# Substitutions in a minibinder against a Mov34/MPN/PAD-1 family protein

The target was a Mov34/MPN/PAD-1 family protein from Nitrososphaeria.

Target sequence: MSHLKIAIRVSQLIILNQTANLSNPYESCALLLGSKKENLFEIKEVIPMNNRDSSEVSFTMDEIELLKIYKYAESLNTSVVGIFHSHPSKPFPSETDKTFMEINPIPWLIKSTITEEMRCFIFSDSSRGKIDGIEEIEIVIVKD

Starting binder sequence: MEDKIEKPKKRIIRIIKRLIEVLKDDPDEQEFLKRLLDEVAEDDSDSLSMFLMIAYNIYRRSKDKLGGHAEEIQKELNKAFKLMRKSQ

The two are predicted to dock like this:
Amino acid sequence: MSHLKIAIRVSQLIILNQTANLSNPYESCALLLGSKKENLFEIKEVIPMNNRDSSEVSFTMDEIELLKIYKYAESLNTSVVGIFHSHPSKPFPSETDKTFMEINPIPWLIKSTITEEMRCFIFSDSSRGKIDGIEEIEIVIVKD
Amino acid sequence: MEDKIEKPKKRIIRIIKRLIEVLKDDPDEQEFLKRLLDEVAEDDSDSLSMFLMIAYNIYRRSKDKLGGHAEEIQKELNKAFKLMRKSQ
């Protein structure tokens, strides 16, 4: 059984919190570039994204910006290993989030701007006893 | 029997082409969809989920313009989502 974890450096956590705070009360997003080694997702870079259709209840990614970030990751021989999302509600995936999580089986880091709680979820193969296919994974804070 | 092992890329390309055909009266989406099609056709990387997410977002925001085609395209998107999950 895997015990998936995501490692976040203190400097990266600061960027994520700033991203959420600057967008509040609107939802925010960032892409997390890095790699996966065994059961550990490591973040090398946090790339905040604009929410072009500013919304307190949903986030719409700028598709042009998304394409540019994926090309940038390729140029560095890295990949998008996670997605950060802030909610002005509870730190759990929305139904829209779950739809995208099903085809993006990478960490989804979700912060509540109300409770300040940050949790991480991943869509995983549930053949080993997880019926909904989404599991919470551990966030490990690493000192720079 | 038929292509039970259809690659997600082929279906994503078909969906984008269908969106281009249906959204003829939206020149901004037309231009972006054609660029998206070129990007997905040349890509052999791990970016297929991103292309599917983009196509789905365009579908959602264009649903009123799709008219009677919306159900067809949603069914194709659902099939693409299932293929992507199996390829994980």

Every structure and binding outcome here was computed, and none was measured.

## Tyrosine 56 to valine

Changing the binder's tyrosine 56 to valine left the predicted interaction about the same, and the starting design remained the running best. From helix 3, both side chains packed against the target's Phe100, suggesting that this contact did not require an aromatic ring.

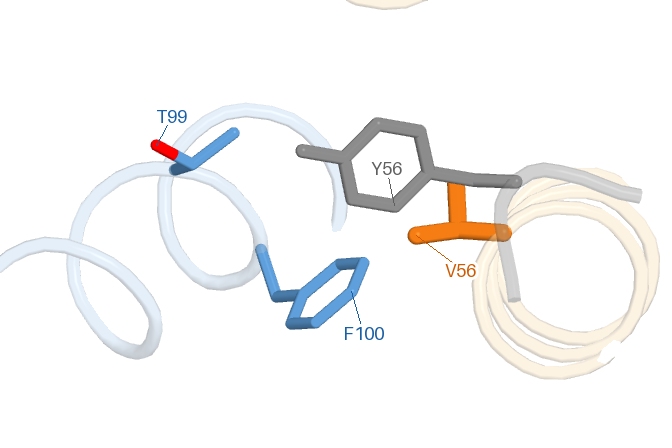
Tyrosine 56 to valine beside Thr99 and Phe100, with the old side chain gray, the new one orange and target residues blue. Dashes in these pictures mark polar contacts in a single prediction; the text follows the consensus of the predictions, so the two can differ.

## Isoleucine 54 to histidine and arginine 61 to tyrosine

With isoleucine 54 changed to histidine and arginine 61 to tyrosine, predicted binding held steady, and the mutant was set aside. The binder shifted on the target. In helix 3, His54 gave up packing on the target's Leu66 but hydrogen-bonded to its Met61 backbone. Tyr61 traded a salt bridge with the target's Glu63 for hydrogen bonds to its Asp53 and Ser58. Gains and losses apparently balanced.

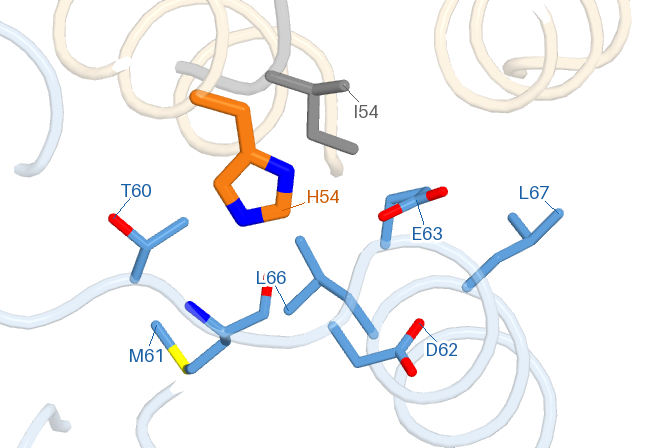
Isoleucine 54 to histidine near the target's Met61, Glu63 and Leu66.

## Arginine 85 to glutamine and glutamine 88 to glutamate

In the mutant combining arginine 85 to glutamine with glutamine 88 to glutamate, predicted recognition was poorer, and the pair was dropped. Arg85, in helix 4, had formed a salt bridge with the target's Glu102, while the terminal Gln88 lay against its Pro105. No reliable pose emerged, but removing positive charge and adding negative charge near Glu102 may have been unfavorable.

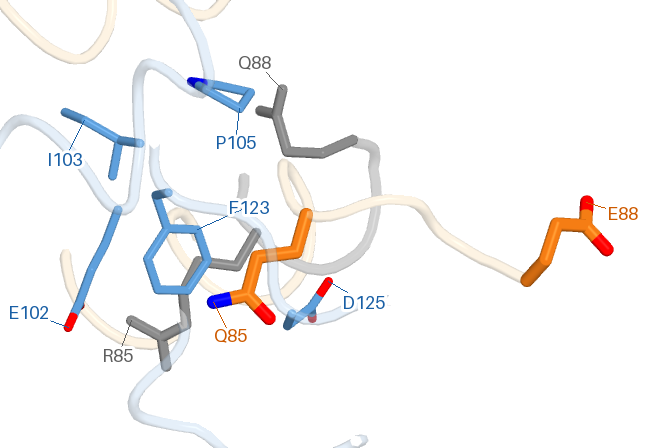
Arginine 85 to glutamine and glutamine 88 to glutamate near the target's Glu102 and Pro105.

## Arginine 35 to glutamate

Arginine 35 to glutamate was a predicted improvement and became the running best. In helix 2, the arginine had only grazed the target's Ile64. Glutamate packed against the target's Leu67 and formed a salt bridge with its Lys71, against which the binder's Glu39 now packed too. An acid probably suited the neighborhood of this lysine better than another positive charge.

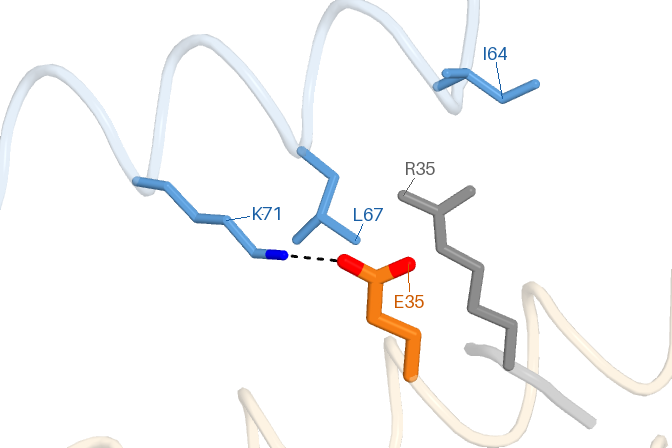
Arginine 35 to glutamate beside the target's Ile64, Leu67 and Lys71.

## Glutamate 35 to proline

Glutamate 35 to proline was expected to bind less well, so glutamate stayed. Proline made no lasting target contact, forfeiting both the Leu67 packing and the Lys71 salt bridge. Lacking a backbone amide hydrogen, it may also have disturbed helix 2, whose Phe32 and Glu39 lost contacts as well.

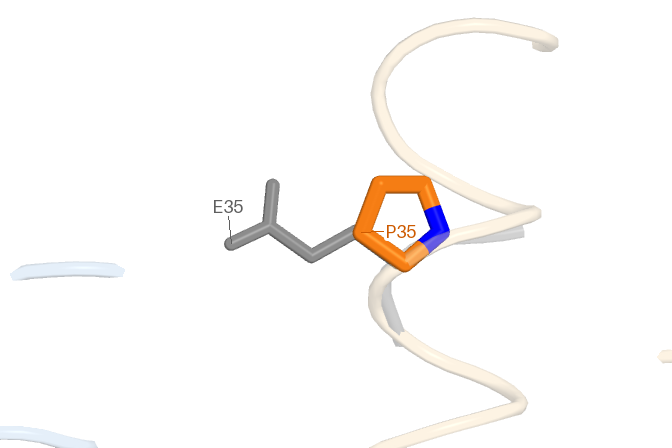
Glutamate 35 to proline, with the old binder laid onto the new pose and no target residue near enough to draw.

## Isoleucine 54 to leucine and phenylalanine 81 to alanine

Together, isoleucine 54 to leucine and phenylalanine 81 to alanine weakened the predicted interaction and were discarded. Leu54 still packed against the target's Glu63 and Leu66, and Ala81, in helix 4, still reached its Ile103. Alanine offers much less nonpolar surface, but the contacts did not establish which substitution was responsible.

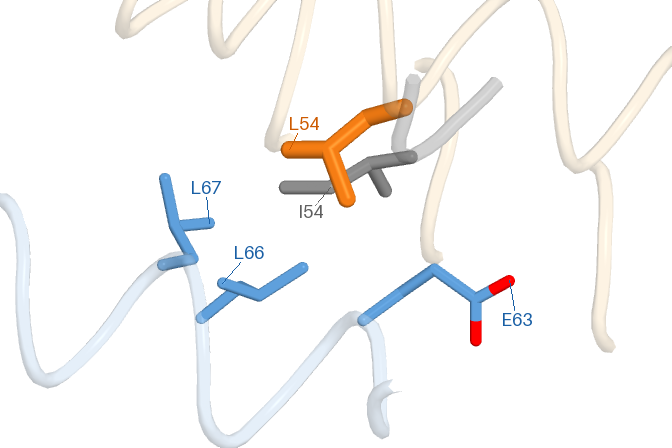
Isoleucine 54 to leucine beside the target's Glu63, Leu66 and Leu67.

## Phenylalanine 32 to glutamine

For phenylalanine 32 to glutamine, predicted binding worsened sharply, and the running best stood. The ring had extended from helix 2 across the target's Glu63, Ile64 and Leu67. The mutant could not be placed with confidence, probably because a polar amide was a poor cover for this largely hydrophobic patch.

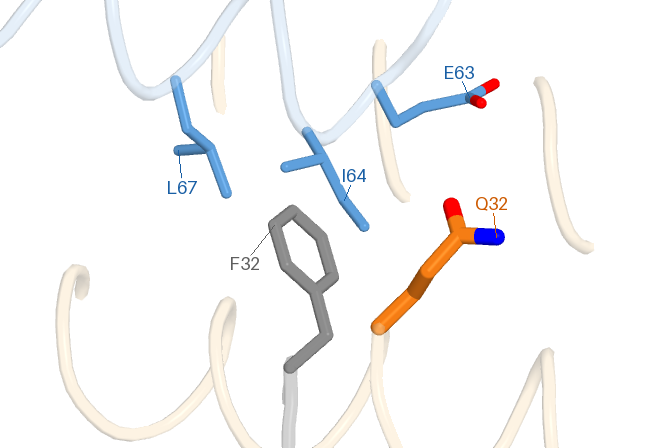
Phenylalanine 32 to glutamine beside the target's Glu63, Ile64 and Leu67.

## Glutamate 39 to arginine

In the glutamate 39 to arginine mutant, predicted recognition was far poorer, so glutamate was retained. It had lain against the target's Leu67 and Tyr70 and formed a salt bridge with its Lys71. No dependable pose was found with arginine, which presumably turned that attraction into repulsion.

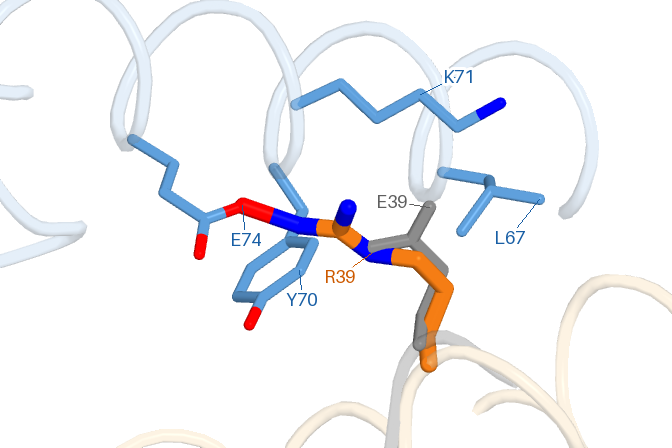
Glutamate 39 to arginine near the target's Leu67, Tyr70, Lys71 and Glu74.

## Arginine 85 to methionine and glutamine 88 to lysine

Arginine 85 to methionine with glutamine 88 to lysine was a predicted setback and was not kept. In the running best, Arg85 packed against the target's Glu102 and paired with its Asp125, while Gln88 touched its Pro105. The mutant's placement was uncertain. Methionine could not form a salt bridge, a plausible cost, although Lys88 may also have contributed.

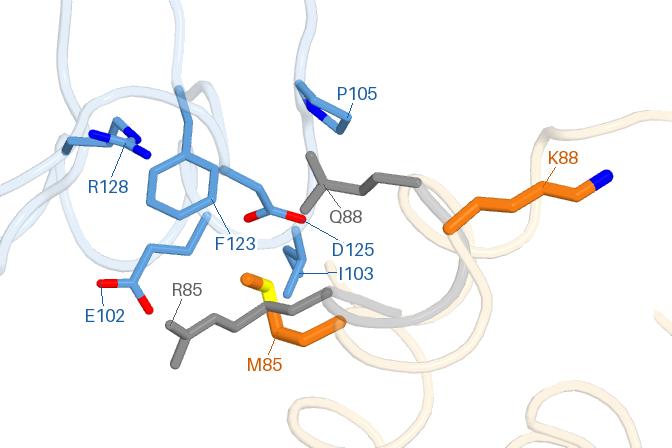
Arginine 85 to methionine and glutamine 88 to lysine near the target's Glu102, Pro105 and Asp125.

## Serine 49 to glutamate

Serine 49 to glutamate was expected to bind much less well and was rejected. The serine, early in helix 3, had nestled against the target's Asn104 and hydrogen-bonded to it. Glutamate yielded no trustworthy pose, perhaps because a longer, charged side chain could not fit so close an approach.

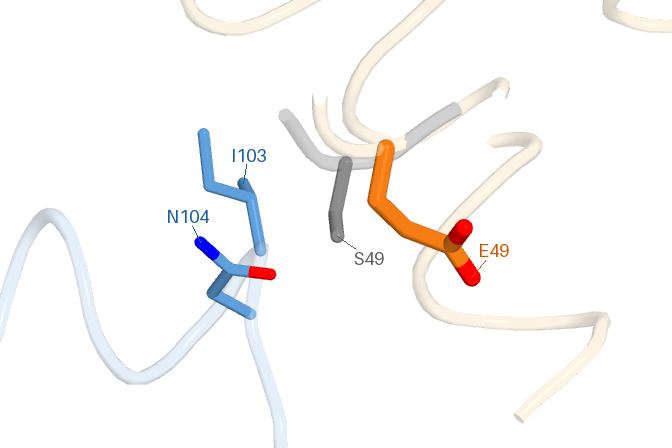
Serine 49 to glutamate beside the target's Ile103 and Asn104.

## Serine 49 to isoleucine and arginine 60 to proline

Changing serine 49 to isoleucine and arginine 60 to proline greatly weakened the predicted interaction, and neither was kept. The model found no convincing pose. Isoleucine lacked the hydroxyl that had bonded to the target's Asn104. Arg60 had only brushed the target's Phe100, but proline could have distorted helix 3, so either substitution might explain the loss.

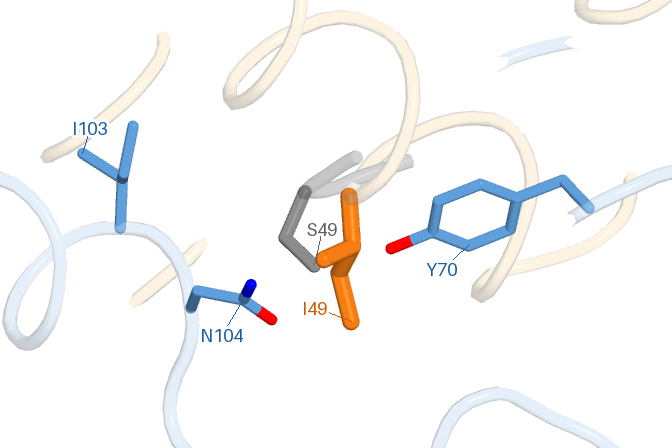
Serine 49 to isoleucine near the target's Tyr70, Ile103 and Asn104.

## Methionine 50 to lysine and phenylalanine 81 to valine

With methionine 50 changed to lysine and phenylalanine 81 to valine, predicted binding improved, giving a new running best. Lys50, in helix 3, preserved the packing on the target's Tyr70, as a lysine's long hydrocarbon stem can. Val81 kept contact with the target's Ile103 and added its Glu102. The binder's Met53 also reached the target's Ile83 and Asn104, suggesting a closer fit, though neither substitution could be credited alone.

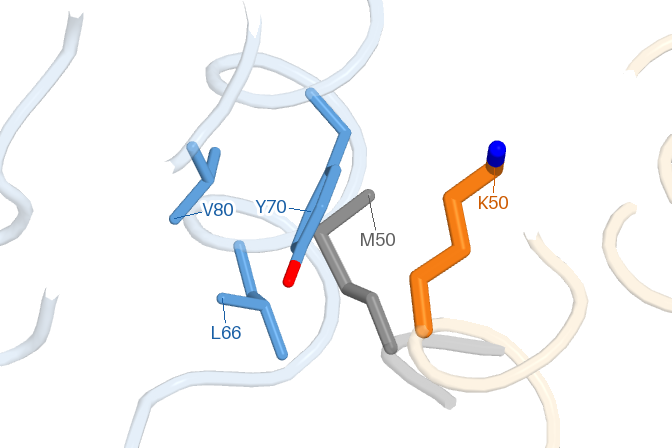
Methionine 50 to lysine near the target's Leu66, Tyr70 and Val80.

## Leucine 52 to valine and methionine 53 to arginine

In the mutant pairing leucine 52 to valine with methionine 53 to arginine, predicted recognition was far poorer, and both were dropped. Leu52 had touched the target's Ile103, while Met53 projected from helix 3 among its Met61, Leu66, Ile83, Phe100, Ile103 and Asn104. No reliable pose remained. Burying a charge in that mostly nonpolar pocket was the likeliest cause, although the shorter valine may have added to it.

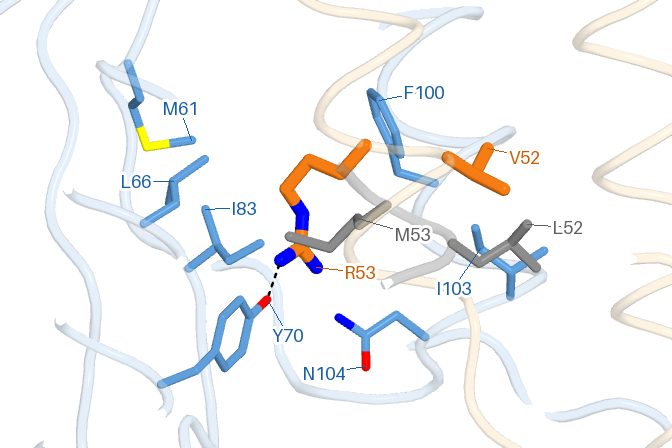
Methionine 53 to arginine and leucine 52 to valine near the target's Met61, Leu66, Ile83, Phe100 and Ile103.

## Lysine 10 to glutamate

Lysine 10 to glutamate was predicted to be neutral and was not carried forward. Neither side chain at this helix 1 position made persistent contact with the target, which probably explains why reversing the charge mattered so little.

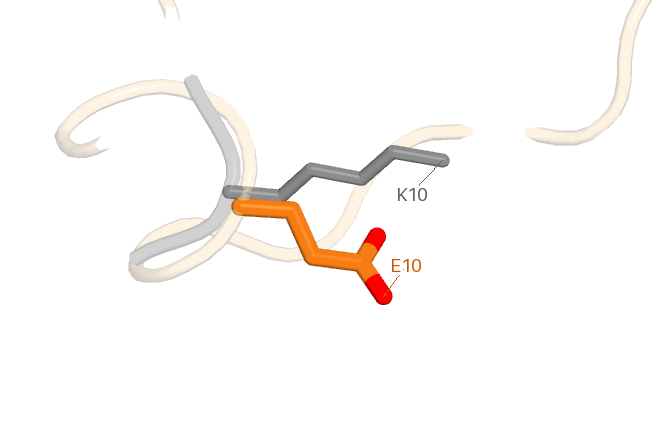
Lysine 10 to glutamate, with no target residue close enough to be shown.

## Glutamate 39 to phenylalanine and lysine 50 to glutamate

Glutamate 39 to phenylalanine with lysine 50 to glutamate was expected to bind far less well, and the running best was unchanged. The mutant's position could not be settled. Phenylalanine removed the acid that had paired with the target's Lys71, while Glu50 replaced a residue resting on its Tyr70 and may have been repelled by its Glu74. Their separate costs were unknown.

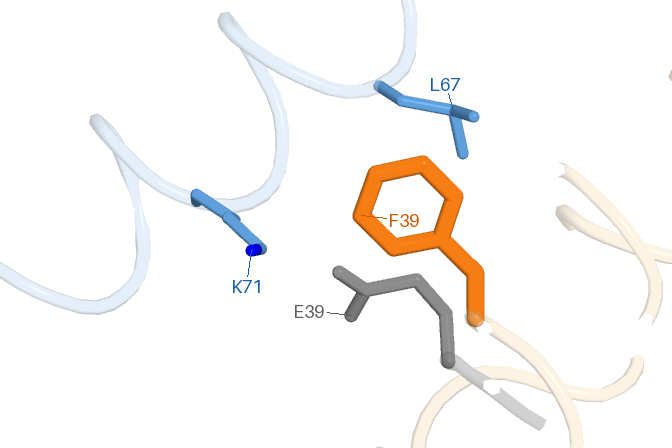
Glutamate 39 to phenylalanine beside the target's Leu67 and Lys71.

## Tyrosine 56 to glutamate and asparagine 57 to alanine

Changing tyrosine 56 to glutamate and asparagine 57 to alanine greatly strengthened the predicted interaction, and this mutant became the running best. Glu56 retained the packing on the target's Thr99, Phe100 and Ile103. Ala57 barely reached the target, giving up hydrogen bonds to its Met61 backbone and Glu63. Meanwhile the binder's Arg60 gained hydrogen bonds to the target's Thr96 and Thr99. Glu56, one turn away, may have positioned that arginine, or alanine may have let the helix settle better; the two were not tested separately.

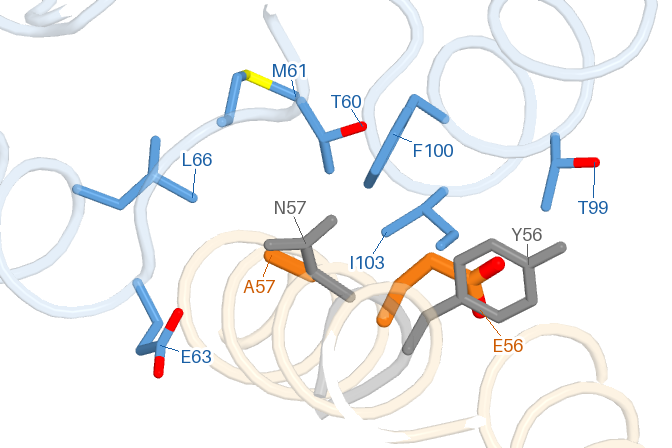
Asparagine 57 to alanine and tyrosine 56 to glutamate near the target's Met61, Glu63, Thr99, Phe100 and Ile103.

## Methionine 53 to phenylalanine and serine 62 to histidine

For methionine 53 to phenylalanine with serine 62 to histidine, predicted binding was steady, and neither was adopted. Phe53 kept the target's Met61, Phe100 and Asn104 as partners, lost its Ile103, and added its Leu66, Tyr70 and Ile83. The pocket apparently accepted another large hydrophobic group without rewarding the extra contacts. Position 62, in helix 3, engaged the target in neither form.

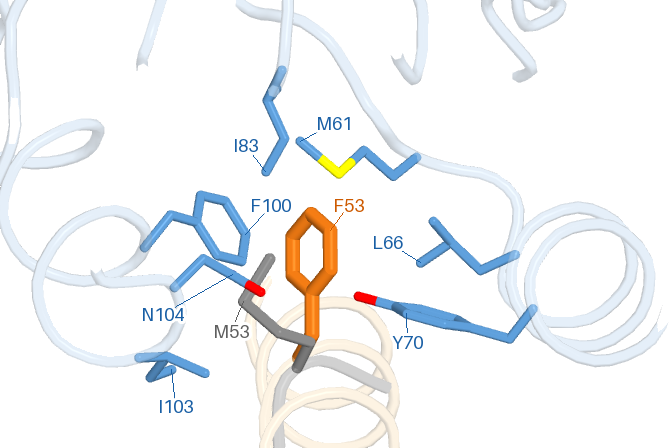
Methionine 53 to phenylalanine among the target's Met61, Leu66, Tyr70, Ile83 and Phe100.

## Glutamate 56 to arginine and arginine 85 to glutamine

In the mutant combining glutamate 56 to arginine with arginine 85 to glutamine, predicted recognition was much poorer, and the pair was discarded. Arg56 packed on the same target residues as glutamate, but the binder's Arg60 lost its hydrogen bonds to the target's Thr96 and Thr99, possibly through repulsion between the two arginines. Gln85 exchanged packing on the target's Phe123 for a hydrogen bond to its Glu102 backbone and may have shared the blame.

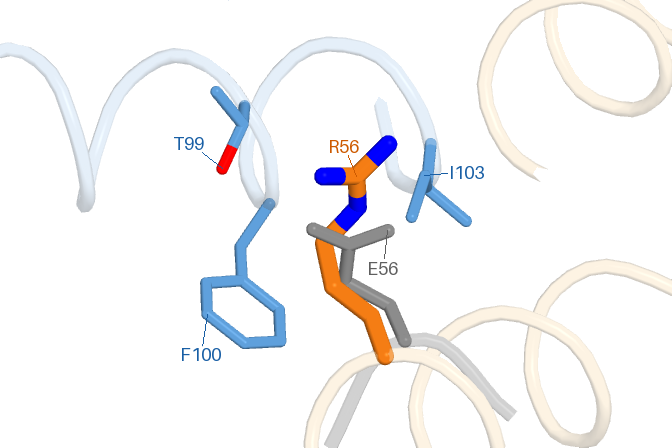
Glutamate 56 to arginine beside the target's Thr99, Phe100 and Ile103.

## Isoleucine 54 to valine and isoleucine 58 to leucine

Isoleucine 54 to valine with isoleucine 58 to leucine was a neutral change in the predictions and was not retained. Val54 lost contact with the target's Glu63 but still covered its Leu66 and Leu67, while Leu58, a turn along helix 3, packed on Glu63 as before. These conservative substitutions appeared to preserve the essential nonpolar surface.

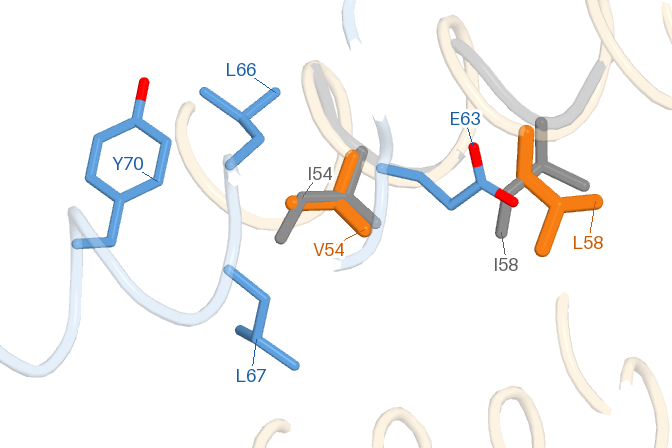
Isoleucine 54 to valine and isoleucine 58 to leucine near the target's Glu63, Leu66 and Leu67.

## The final design and what the target wants

The best design carried arginine 35 to glutamate, methionine 50 to lysine, tyrosine 56 to glutamate, asparagine 57 to alanine and phenylalanine 81 to valine. Its interface was modelled with confidence, and its predicted binding far exceeded that of the starting design.

Final binder sequence: MEDKIEKPKKRIIRIIKRLIEVLKDDPDEQEFLKELLDEVAEDDSDSLSKFLMIAEAIYRRSKDKLGGHAEEIQKELNKAVKLMRKSQ

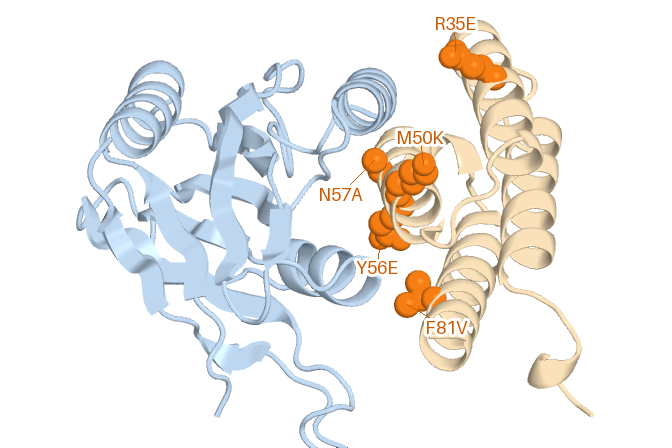
The whole final complex, with the target pale blue, the binder pale orange and side chains that differ from the start as orange spheres.

The predictions favored a hydrophobic center: phenylalanine at binder position 32 over the target's Ile64 and Leu67, methionine or phenylalanine at 53 beside its Met61 and Phe100, and isoleucine or valine at 54 against its Leu66 and Leu67. Valine sufficed at 81, against the target's Ile103.

Around that center, they favored acids at binder positions 35 and 39 near the target's Lys71, although only Glu39 kept its salt bridge in the final model. They also favored a small serine at 49 bonding to the target's Asn104, and lysine at 50, which ended up lying on its Tyr70 and pairing with its Glu74. Glu56 and Ala57 were favored as a pair, with Arg60 bonding to the target's Thr96 and Thr99. Every mutant that replaced Arg85 fared worse, though each carried a second substitution.

The predictions argued against polar or charged replacements at binder positions 32 and 53, positive charge facing the target's Lys71, larger side chains at 49, arginine at 56, and proline within the contacting helices. The cautions for positions 53 and 56 rested on double mutants and were less certain.